Student: A tryptophan sits beside a tyrosine on one helix of this site on shikimate kinase from Chitinophagaceae. How does a 67-residue minibinder meet that surface?

The target: MKIFLIGFMGSGKSYWARHLSESLDLPLLDMDEEIEKKTGLNITEIFSKKGEMYFRTLEHELLKGFIRRDPLLLSCGGGLPCFNDNMSLMNEHGLTIWLDPPVEIMVERLKRKKYKRPLLKDLDDEQLTEYVTKKLSERTAFYSQAQLIINPLDYSVESLTQKILSCKEPT

The starting binder: SPSLSPEQARALEAELSRLLKDMLKFLAKSPDGEEDDDSAASRARARRMYALYKYVKALRERLRRAQ

Modelled complex:
């Protein structure tokens, strides 16, 4: 079984990736962590020193390697689905799950941690909401291609695990 | 049931909005901010709170349409 978790910042990907990896007994990889390991640079340094095109090329190359792994749960960076036809590639090789809580939930989560994010730390609440809404609207055309679209606030780990397992058993 | 005065309707909407704001802050903590609180009981409370949040939000929208 291969699972690809996608979603915007504040969607809860880290929490759900960990718990679903445990409940489904799947090896867990985080794409951004794998990129940092391969380059020896953090994400911010890669963008500043090498640029976005370099990051997206490396991201795509690593994805092409990871789709050959089975079993796997891959936690994807928020931008990954939007480049290099990565949504099609993931959809061909496993189950794509878009974690899509309400925008107001994601905004409220980001407020708690915005001081740790240079691009967000100076935004007031209204500006942060506008930023999230705009960025999400740009990505929705890609995220909506996911096979499973989930508001995680409606689920327990057990109920989402069962929903995923029901998608595996076509008869 | 008698209709609310415009003043009563505005006061009720303000209270519903205040409640929704508080519920939203609670919900934002659960999956992303509560690092050590993974209990089934804590998860169940979050799901019940979200169900109530949706109900109160719908109630506020019905109030707005009636005005």
């Amino acid at each position: 079984m291969k699972i690809f978790l996608i979603g915007f910042m504040g969607s809860g990907k880290s929490y759900w990736a960990r718990h679903l990896s445990e409940s489904l007994d799947l090896p867990l990889l985080d794409m951004d962590e794998e990129i940092e390991k391969k380059t020896g640079l953090n994400i911010t340094e890669i963008f500043s020193k090498k640029g976005e095109m370099y990051f997206r090329t490396l991201e795509h190359e690593l994805l092409k390697g990871f789709i050959r792994r089975d079993p796997l749960l891959l936690s994807c960076g928020g931008g990954l689905p939007c480049f290099n036809d990565n949504m099609s590639l993931m959809n061909e090789h496993g189950l794509t799950i878009w974690l899509d809580p309400p925008v107001e939930i994601m905004v409220e989560r980001l407020k708690r941690k915005k001081y740790k994010r240079p691009l967000l730390k100076d935004l007031d609440d209204e500006q942060l909401t506008e930023y999230v809404t705009k960025k999400l609207s740009e990505r929705t055309a890609f995220y909506s291609q996911a096979q499973l679209i989930i508001n995680p606030l409606d689920y327990s780990v057990e109920s989402l695990t069962q929903k995923i397992l029901s998608c595996k058993e076509p008869t | 049931s008698p209709s609310l005065s415009p003043e009563q309707a505005r006061a009720l909407e303000a209270e519903l909005s205040r409640l929704l704001k508080d519920m939203l802050k609670f919900l934002a903590k659960s999956p992303d901010g509560e690092e050590d609180d993974d209990s089934a009981a804590s998860r169940a409370r979050a799901r019940r709170m979200y169900a109530l949040y949706k109900y109160v939000k719908a109630l506020r929208e019905r109030l707005r349409r009636a005005q």

Tutor: With two helices and the loop between them. All structures and outcomes here are computed predictions about the interface, not measurements. The binder's first helix lays L24, L27 and A28 against the target helix bearing E104, I105, E108 and R109. Its loop reaches target Y15, H19 and R109, and its second helix meets target Y15, P102, E104 and the stretch from N151 to S156. This is our initial working design.

Student: Suppose I say that L24K, K25E and R47G together would impair recognition of the target. True?

Tutor: True, predicted recognition is severely impaired. In the first helix, binder L24 rests against target E104, I105 and E108, while binder K25 grazes E108. In the second, R47 lies against target Y155 and S156. The mutant has no reliable placement. Glutamate may repel E108, and glycine removes a side chain and may loosen the helix, but the effects cannot be separated.

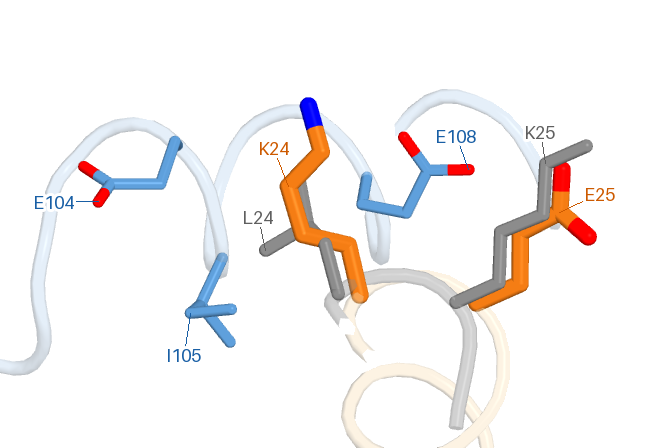
Binder edits L24K and K25E near target E104, I105 and E108, with old side chains gray, new ones orange and target residues blue. Only one of the repeated predictions is pictured each time, with dashes for its possible hydrogen bonds; the text follows the consensus of the predictions, so the two can differ.

Student: Is the mutant with L24K and L27E expected to gain or lose affinity?

Tutor: It is expected to lose a great deal. Both binder leucines cover target I105 from the first helix, and with charges in their place no convincing complex forms. Lysine might seem suited to the nearby target glutamates, but this patch probably needs nonpolar cover more than extra charge.

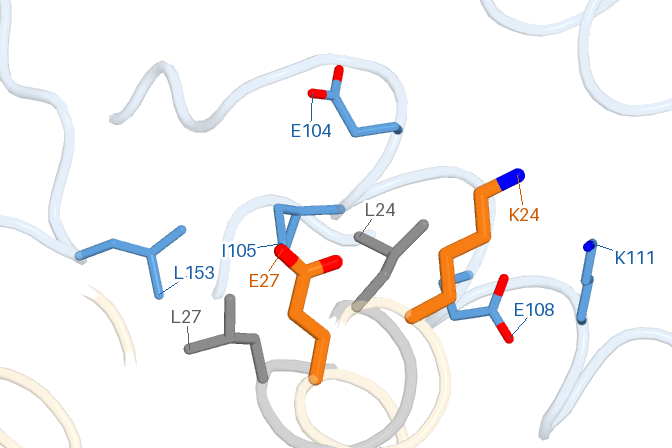
L27E and L24K, with the mutant laid onto the earlier design's pose, near target E104, I105 and E108.

Student: L27F with R43K: good idea or bad idea for binding?

Tutor: Bad idea; predicted binding drops sharply. Binder L27 touches target I105, and R43, in the second helix, leans on and hydrogen-bonds to target Y15. The mutant's position is uncertain. Although both edits keep the chemical class, a rigid ring may fit poorly against I105, and lysine offers less reach than arginine.

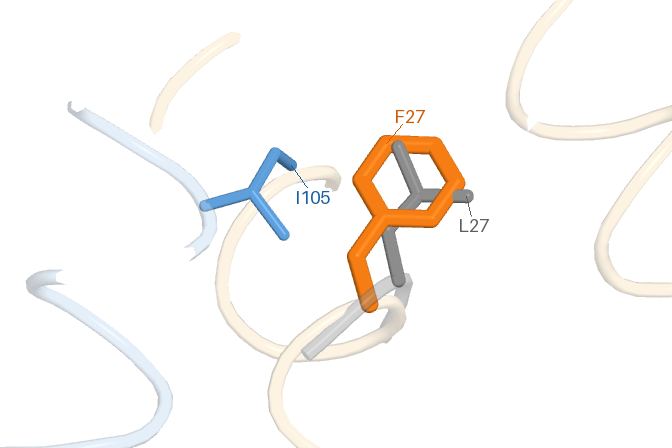
L27F beside target I105.

Student: Does the mutant with K29L, Y50S and K57E retain, exceed or fall short of the working design's binding?

Tutor: It falls far short in the prediction, with no dependable pose. Binder K29, in the first helix, only brushes target R112. In the second, Y50 sits against target P102 and L153 and hydrogen-bonds to N151, while binder K57 forms a salt bridge with target E104. Serine probably leaves a gap, and the new glutamate would face a like charge.

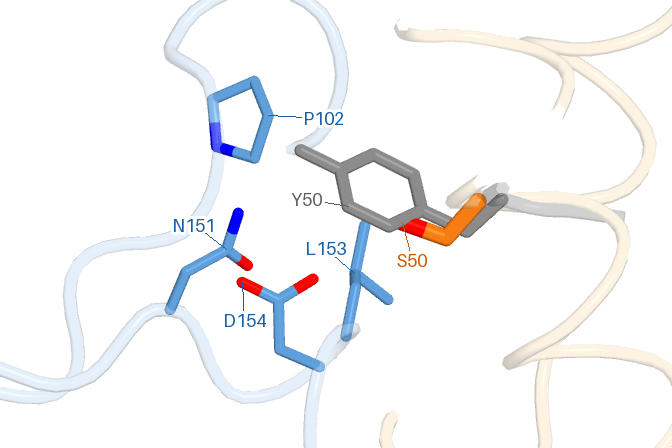
Y50S among target P102, N151, L153 and D154.

Student: L27H, K29M and P31R would impair recognition. Is that true?

Tutor: Yes, recognition is expected to suffer badly, and the binder cannot be placed with confidence. Histidine puts a polar ring where L27 meets target I105. In the binder's loop, P31 nestles against target Y15 and R109, so arginine there might repel R109. The methionine replaces only a glancing contact with target R112.

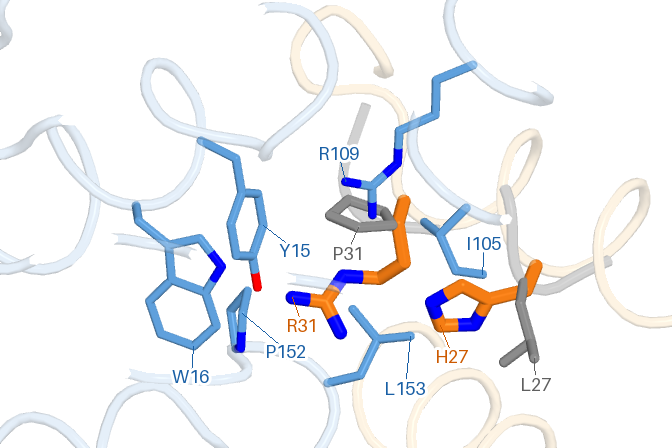
P31R and L27H near target Y15, W16, I105 and R109.

Student: Are D38S, K54N and K57Y together predicted to raise or lower affinity?

Tutor: They are predicted to lower it, by a lot. Binder loop residue D38 hydrogen-bonds to target H19, while K54 and K57 on the second helix pair with target D154 and E104. No trustworthy pose remains. All three replacements are neutral, so giving up both salt bridges is a plausible cause.

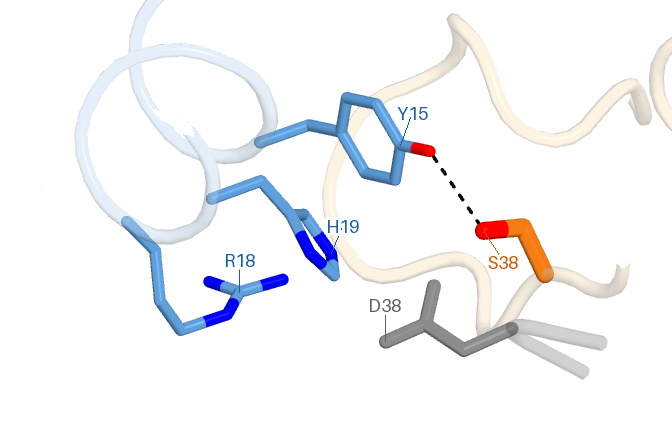
D38S near target Y15, R18 and H19.

Student: How about L24I, P31Q and R43N, good idea or bad?

Tutor: Good idea; predicted affinity rises greatly, and this becomes the working design. Binder I24 keeps leucine's partners. N43 keeps the hydrogen bond to target Y15, though not the packing. Where proline touched target Y15 and R109, Q31 lies against Y15 and the tryptophan, W16, and hydrogen-bonds to the target backbone at P152 and Y155. Binder A28 stops packing against target R109. Glutamine's amide makes bonds that proline's side chain cannot, an attractive explanation, although no mutant isolates it.

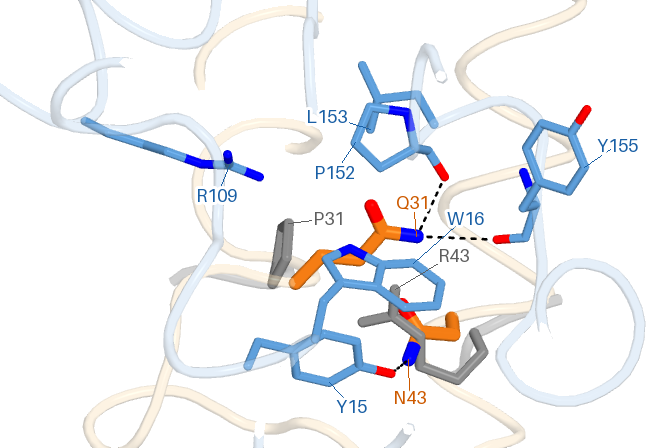
P31Q and R43N with target Y15, W16, P152 and Y155.

Student: With Q31Y and K57I, does binding match, beat or trail this new working design?

Tutor: It is predicted to trail it. Binder Y31 still meets target Y15 and W16 and adds L153, but loses the bond to the P152 backbone while keeping the one to Y155. Binder I57 makes no lasting contact, so the salt bridge to target E104 goes, as does binder Y53's hydrogen bond to it. Extra packing apparently fails to repay those polar losses.

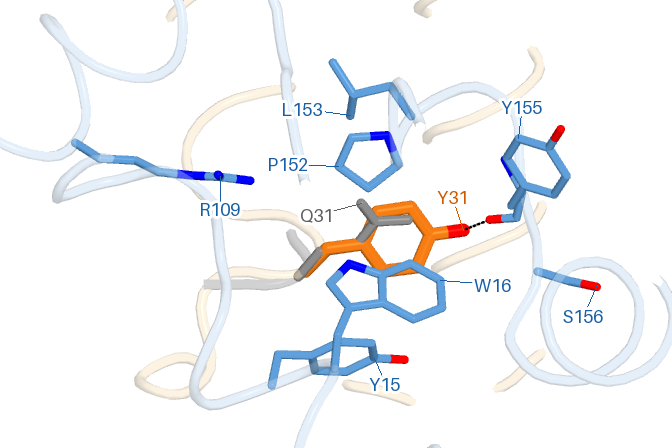
Q31Y with target Y15, W16, P152, L153 and Y155.

Student: True or false: K25R with E35K would impair recognition.

Tutor: False; modelled recognition stays about steady. Binder R25 settles against target E108, which lysine only grazed, and loop position 35 has no stable contact before or after. The fuller contact brings no evident benefit, and neither edit is kept.

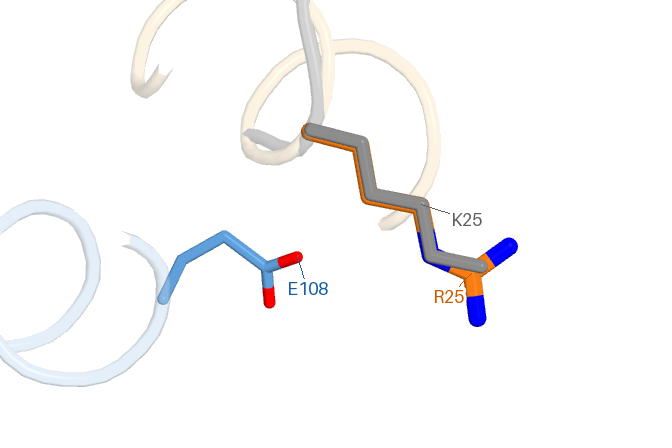
K25R beside target E108.

Student: Should I expect K21Y, Q31M and N43V to gain or lose affinity?

Tutor: Expect a loss. In the first helix, Y21 gains a hydrogen bond to target K111 where lysine had no partner. Binder M31 touches target Y15 and L153, and its backbone bonds to R109, but glutamine's contacts with W16 and the target backbone vanish. Binder V43 cannot hydrogen-bond to Y15 and only skims it and target S156. This suggests the region rewards polar side chains.

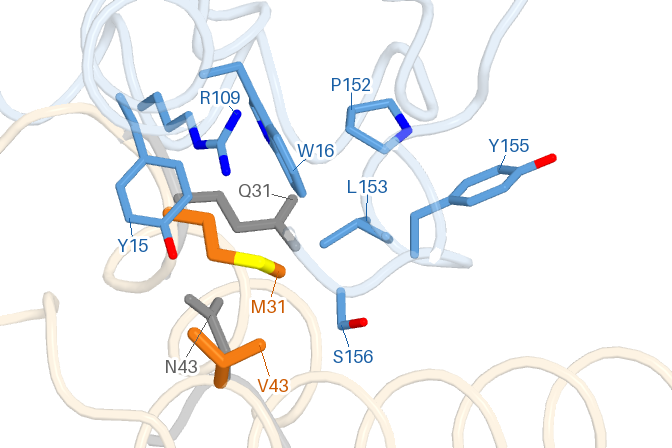
Q31M and N43V near target Y15, W16, R109, L153 and S156.

Student: I24F, S30N and E35D: a good move for binding or a bad one?

Tutor: A bad one; computed binding drops steeply. The edited positions barely show why. Binder F24 still meets target E104, I105 and E108, N30 in the loop keeps its backbone bond to target R109, and D35 stays unengaged. Elsewhere, though, binder L27, R47 and Y50 lose their packing on target I105, S156 and P102, respectively. Perhaps the bulky ring pushes the binder out of position.

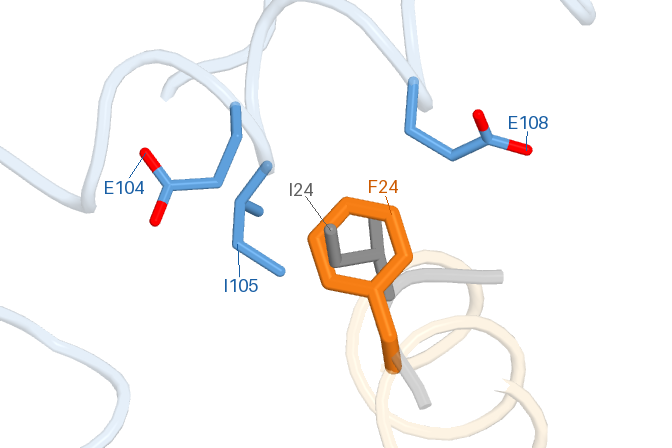
I24F against target E104, I105 and E108.

Student: Where does the mutant with D32N, Y50H and K54E stand against the working design?

Tutor: Its predicted binding falls short. Binder loop residue N32 still touches target R109 but lacks aspartate's salt bridges to R109 and K113. Binder H50 keeps target N151 and L153 and hydrogen-bonds to D154, yet no longer packs against P102 or D154. Binder E54 gives up the salt bridge to D154 and merely brushes P102. Lost charge pairing and a smaller ring may both contribute.

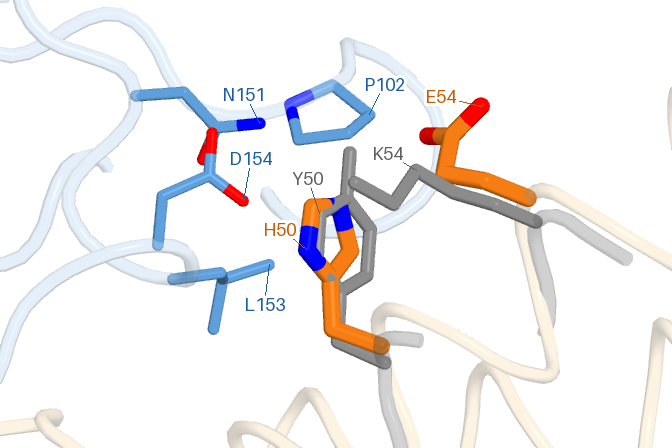
Y50H and K54E with target P102, N151, L153 and D154.

Student: K25E with L27A would impair recognition. Does that hold?

Tutor: It holds; predicted recognition is much poorer, with no reliable bound arrangement. Alanine is probably too short to cover target I105 as L27 does, and binder E25 would sit near the like-charged target E108. Every mutant replacing L27 has fared badly, though each carries other edits too.

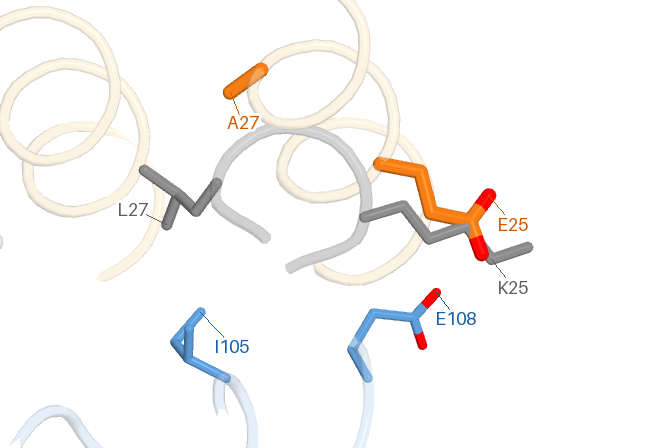
L27A and K25E, with the mutant laid onto the earlier design's pose, near target I105 and E108.

Student: Is affinity expected to go up or down with A28K and Q31A?

Tutor: It is expected to go far down, and again the pose is unresolved. Binder A28 lies close against target E108, with its backbone bonded to R109, so lysine may simply not fit. Alanine at binder position 31 removes the amide that bonds to target P152 and Y155, along with most of the side chain meeting Y15 and W16.

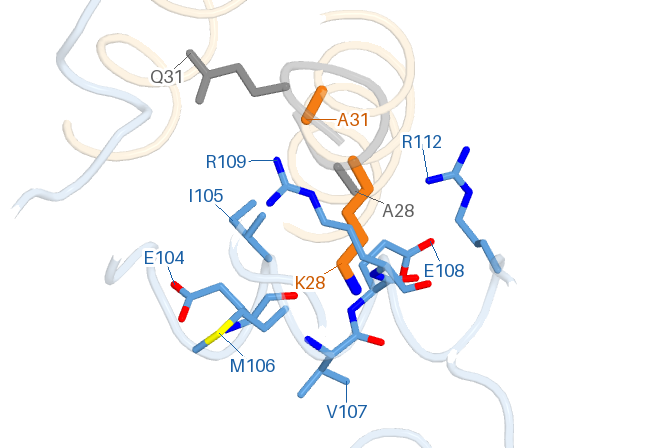
Q31A and A28K, with the mutant laid onto the earlier design's pose, near target I105, E108, R109 and R112.

Student: D32I plus R47Y, good idea or bad?

Tutor: Neither, really. Predicted binding holds about steady, so the working design stays. Binder I32 keeps touching target R109 but loses aspartate's salt bridges. Y47 rests on target D154 and Y155, where arginine met Y155 and S156. Meanwhile binder A28 gains packing on R109, and binder N43 gains packing on S156 and a bond to the target V157 backbone. Gains and losses seem to cancel.

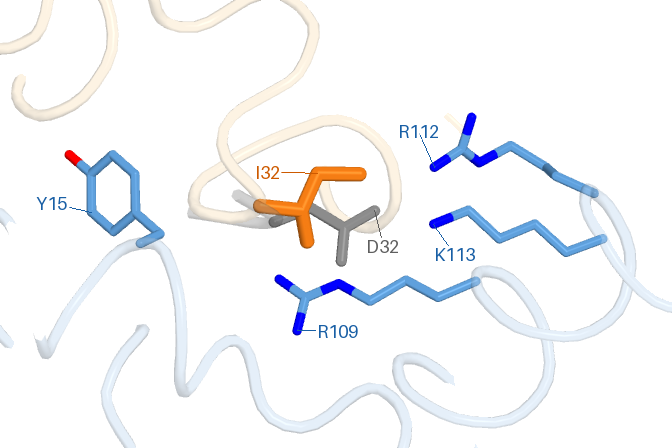
D32I near target Y15, R109, R112 and K113.

Student: Does A11V with A46R retain, exceed or fall short of the working design's binding?

Tutor: It is predicted to exceed it, and both edits are kept. Binder position 11, in the first helix, has no steady contact either way. In the second helix, R46 reaches what alanine could not, lying against target L153 and hydrogen-bonding to the backbone of L153 and Y155. Arginine's long chain and donor-rich tip suit backbone carbonyls, making it the likelier contributor, though it is not tested alone. Nearby, binder D38 trades a salt bridge with target R18 for packing on V157 and a bond to its backbone. Binder N43 gains target S156, while binder R47 lets go of Y155 and S156.

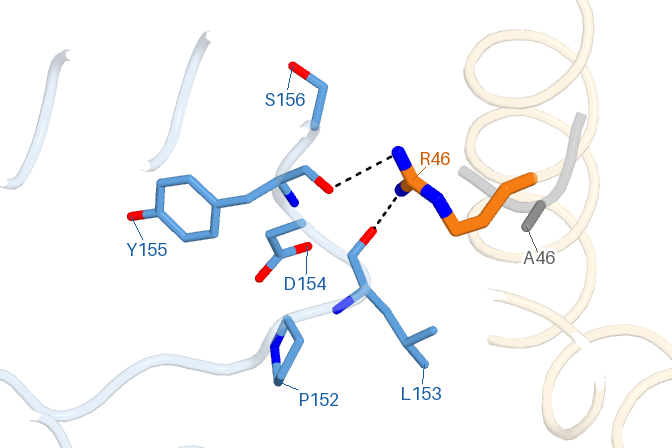
A46R beside target P152, L153, D154, Y155 and S156.

Student: Which design comes out best overall?

Tutor: That one, carrying A11V, L24I, P31Q, R43N and A46R. It is predicted to bind far better than the start, with a confidently modelled interface.

Its sequence: SPSLSPEQARVLEAELSRLLKDMIKFLAKSQDGEEDDDSAASNARRRRMYALYKYVKALRERLRRAQ

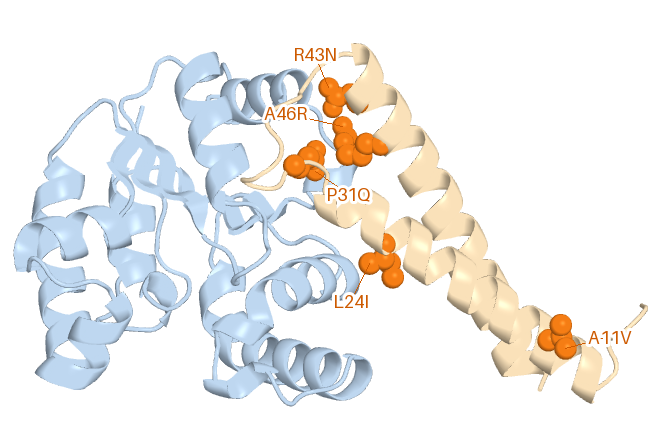
The whole final complex, with the target pale blue, the binder pale orange and side chains that differ from the start as orange spheres.

Student: So what does this target want from a binder?

Tutor: The predictions favor hydrogen-bond donors that reach the target backbone from P152 to Y155: glutamine at binder position 31, tucked against target Y15 and W16, and arginine at 46. Along the target helix around I105 and E108, they favor leucine or isoleucine at binder position 24, leucine at 27 and a small alanine at 28. They also favor binder Y50 against target P102, N151 and L153, and binder Y53 and K57 paired with target E104. Binder positions 32, 35 and 47 appear more forgiving.

They argue against charged or aromatic replacements at binder positions 24 and 27, bulk at 28, trimming 27, 31 or 50, and acids facing target E104, E108 or D154. Since every mutant combines edits, each of these preferences remains an inference.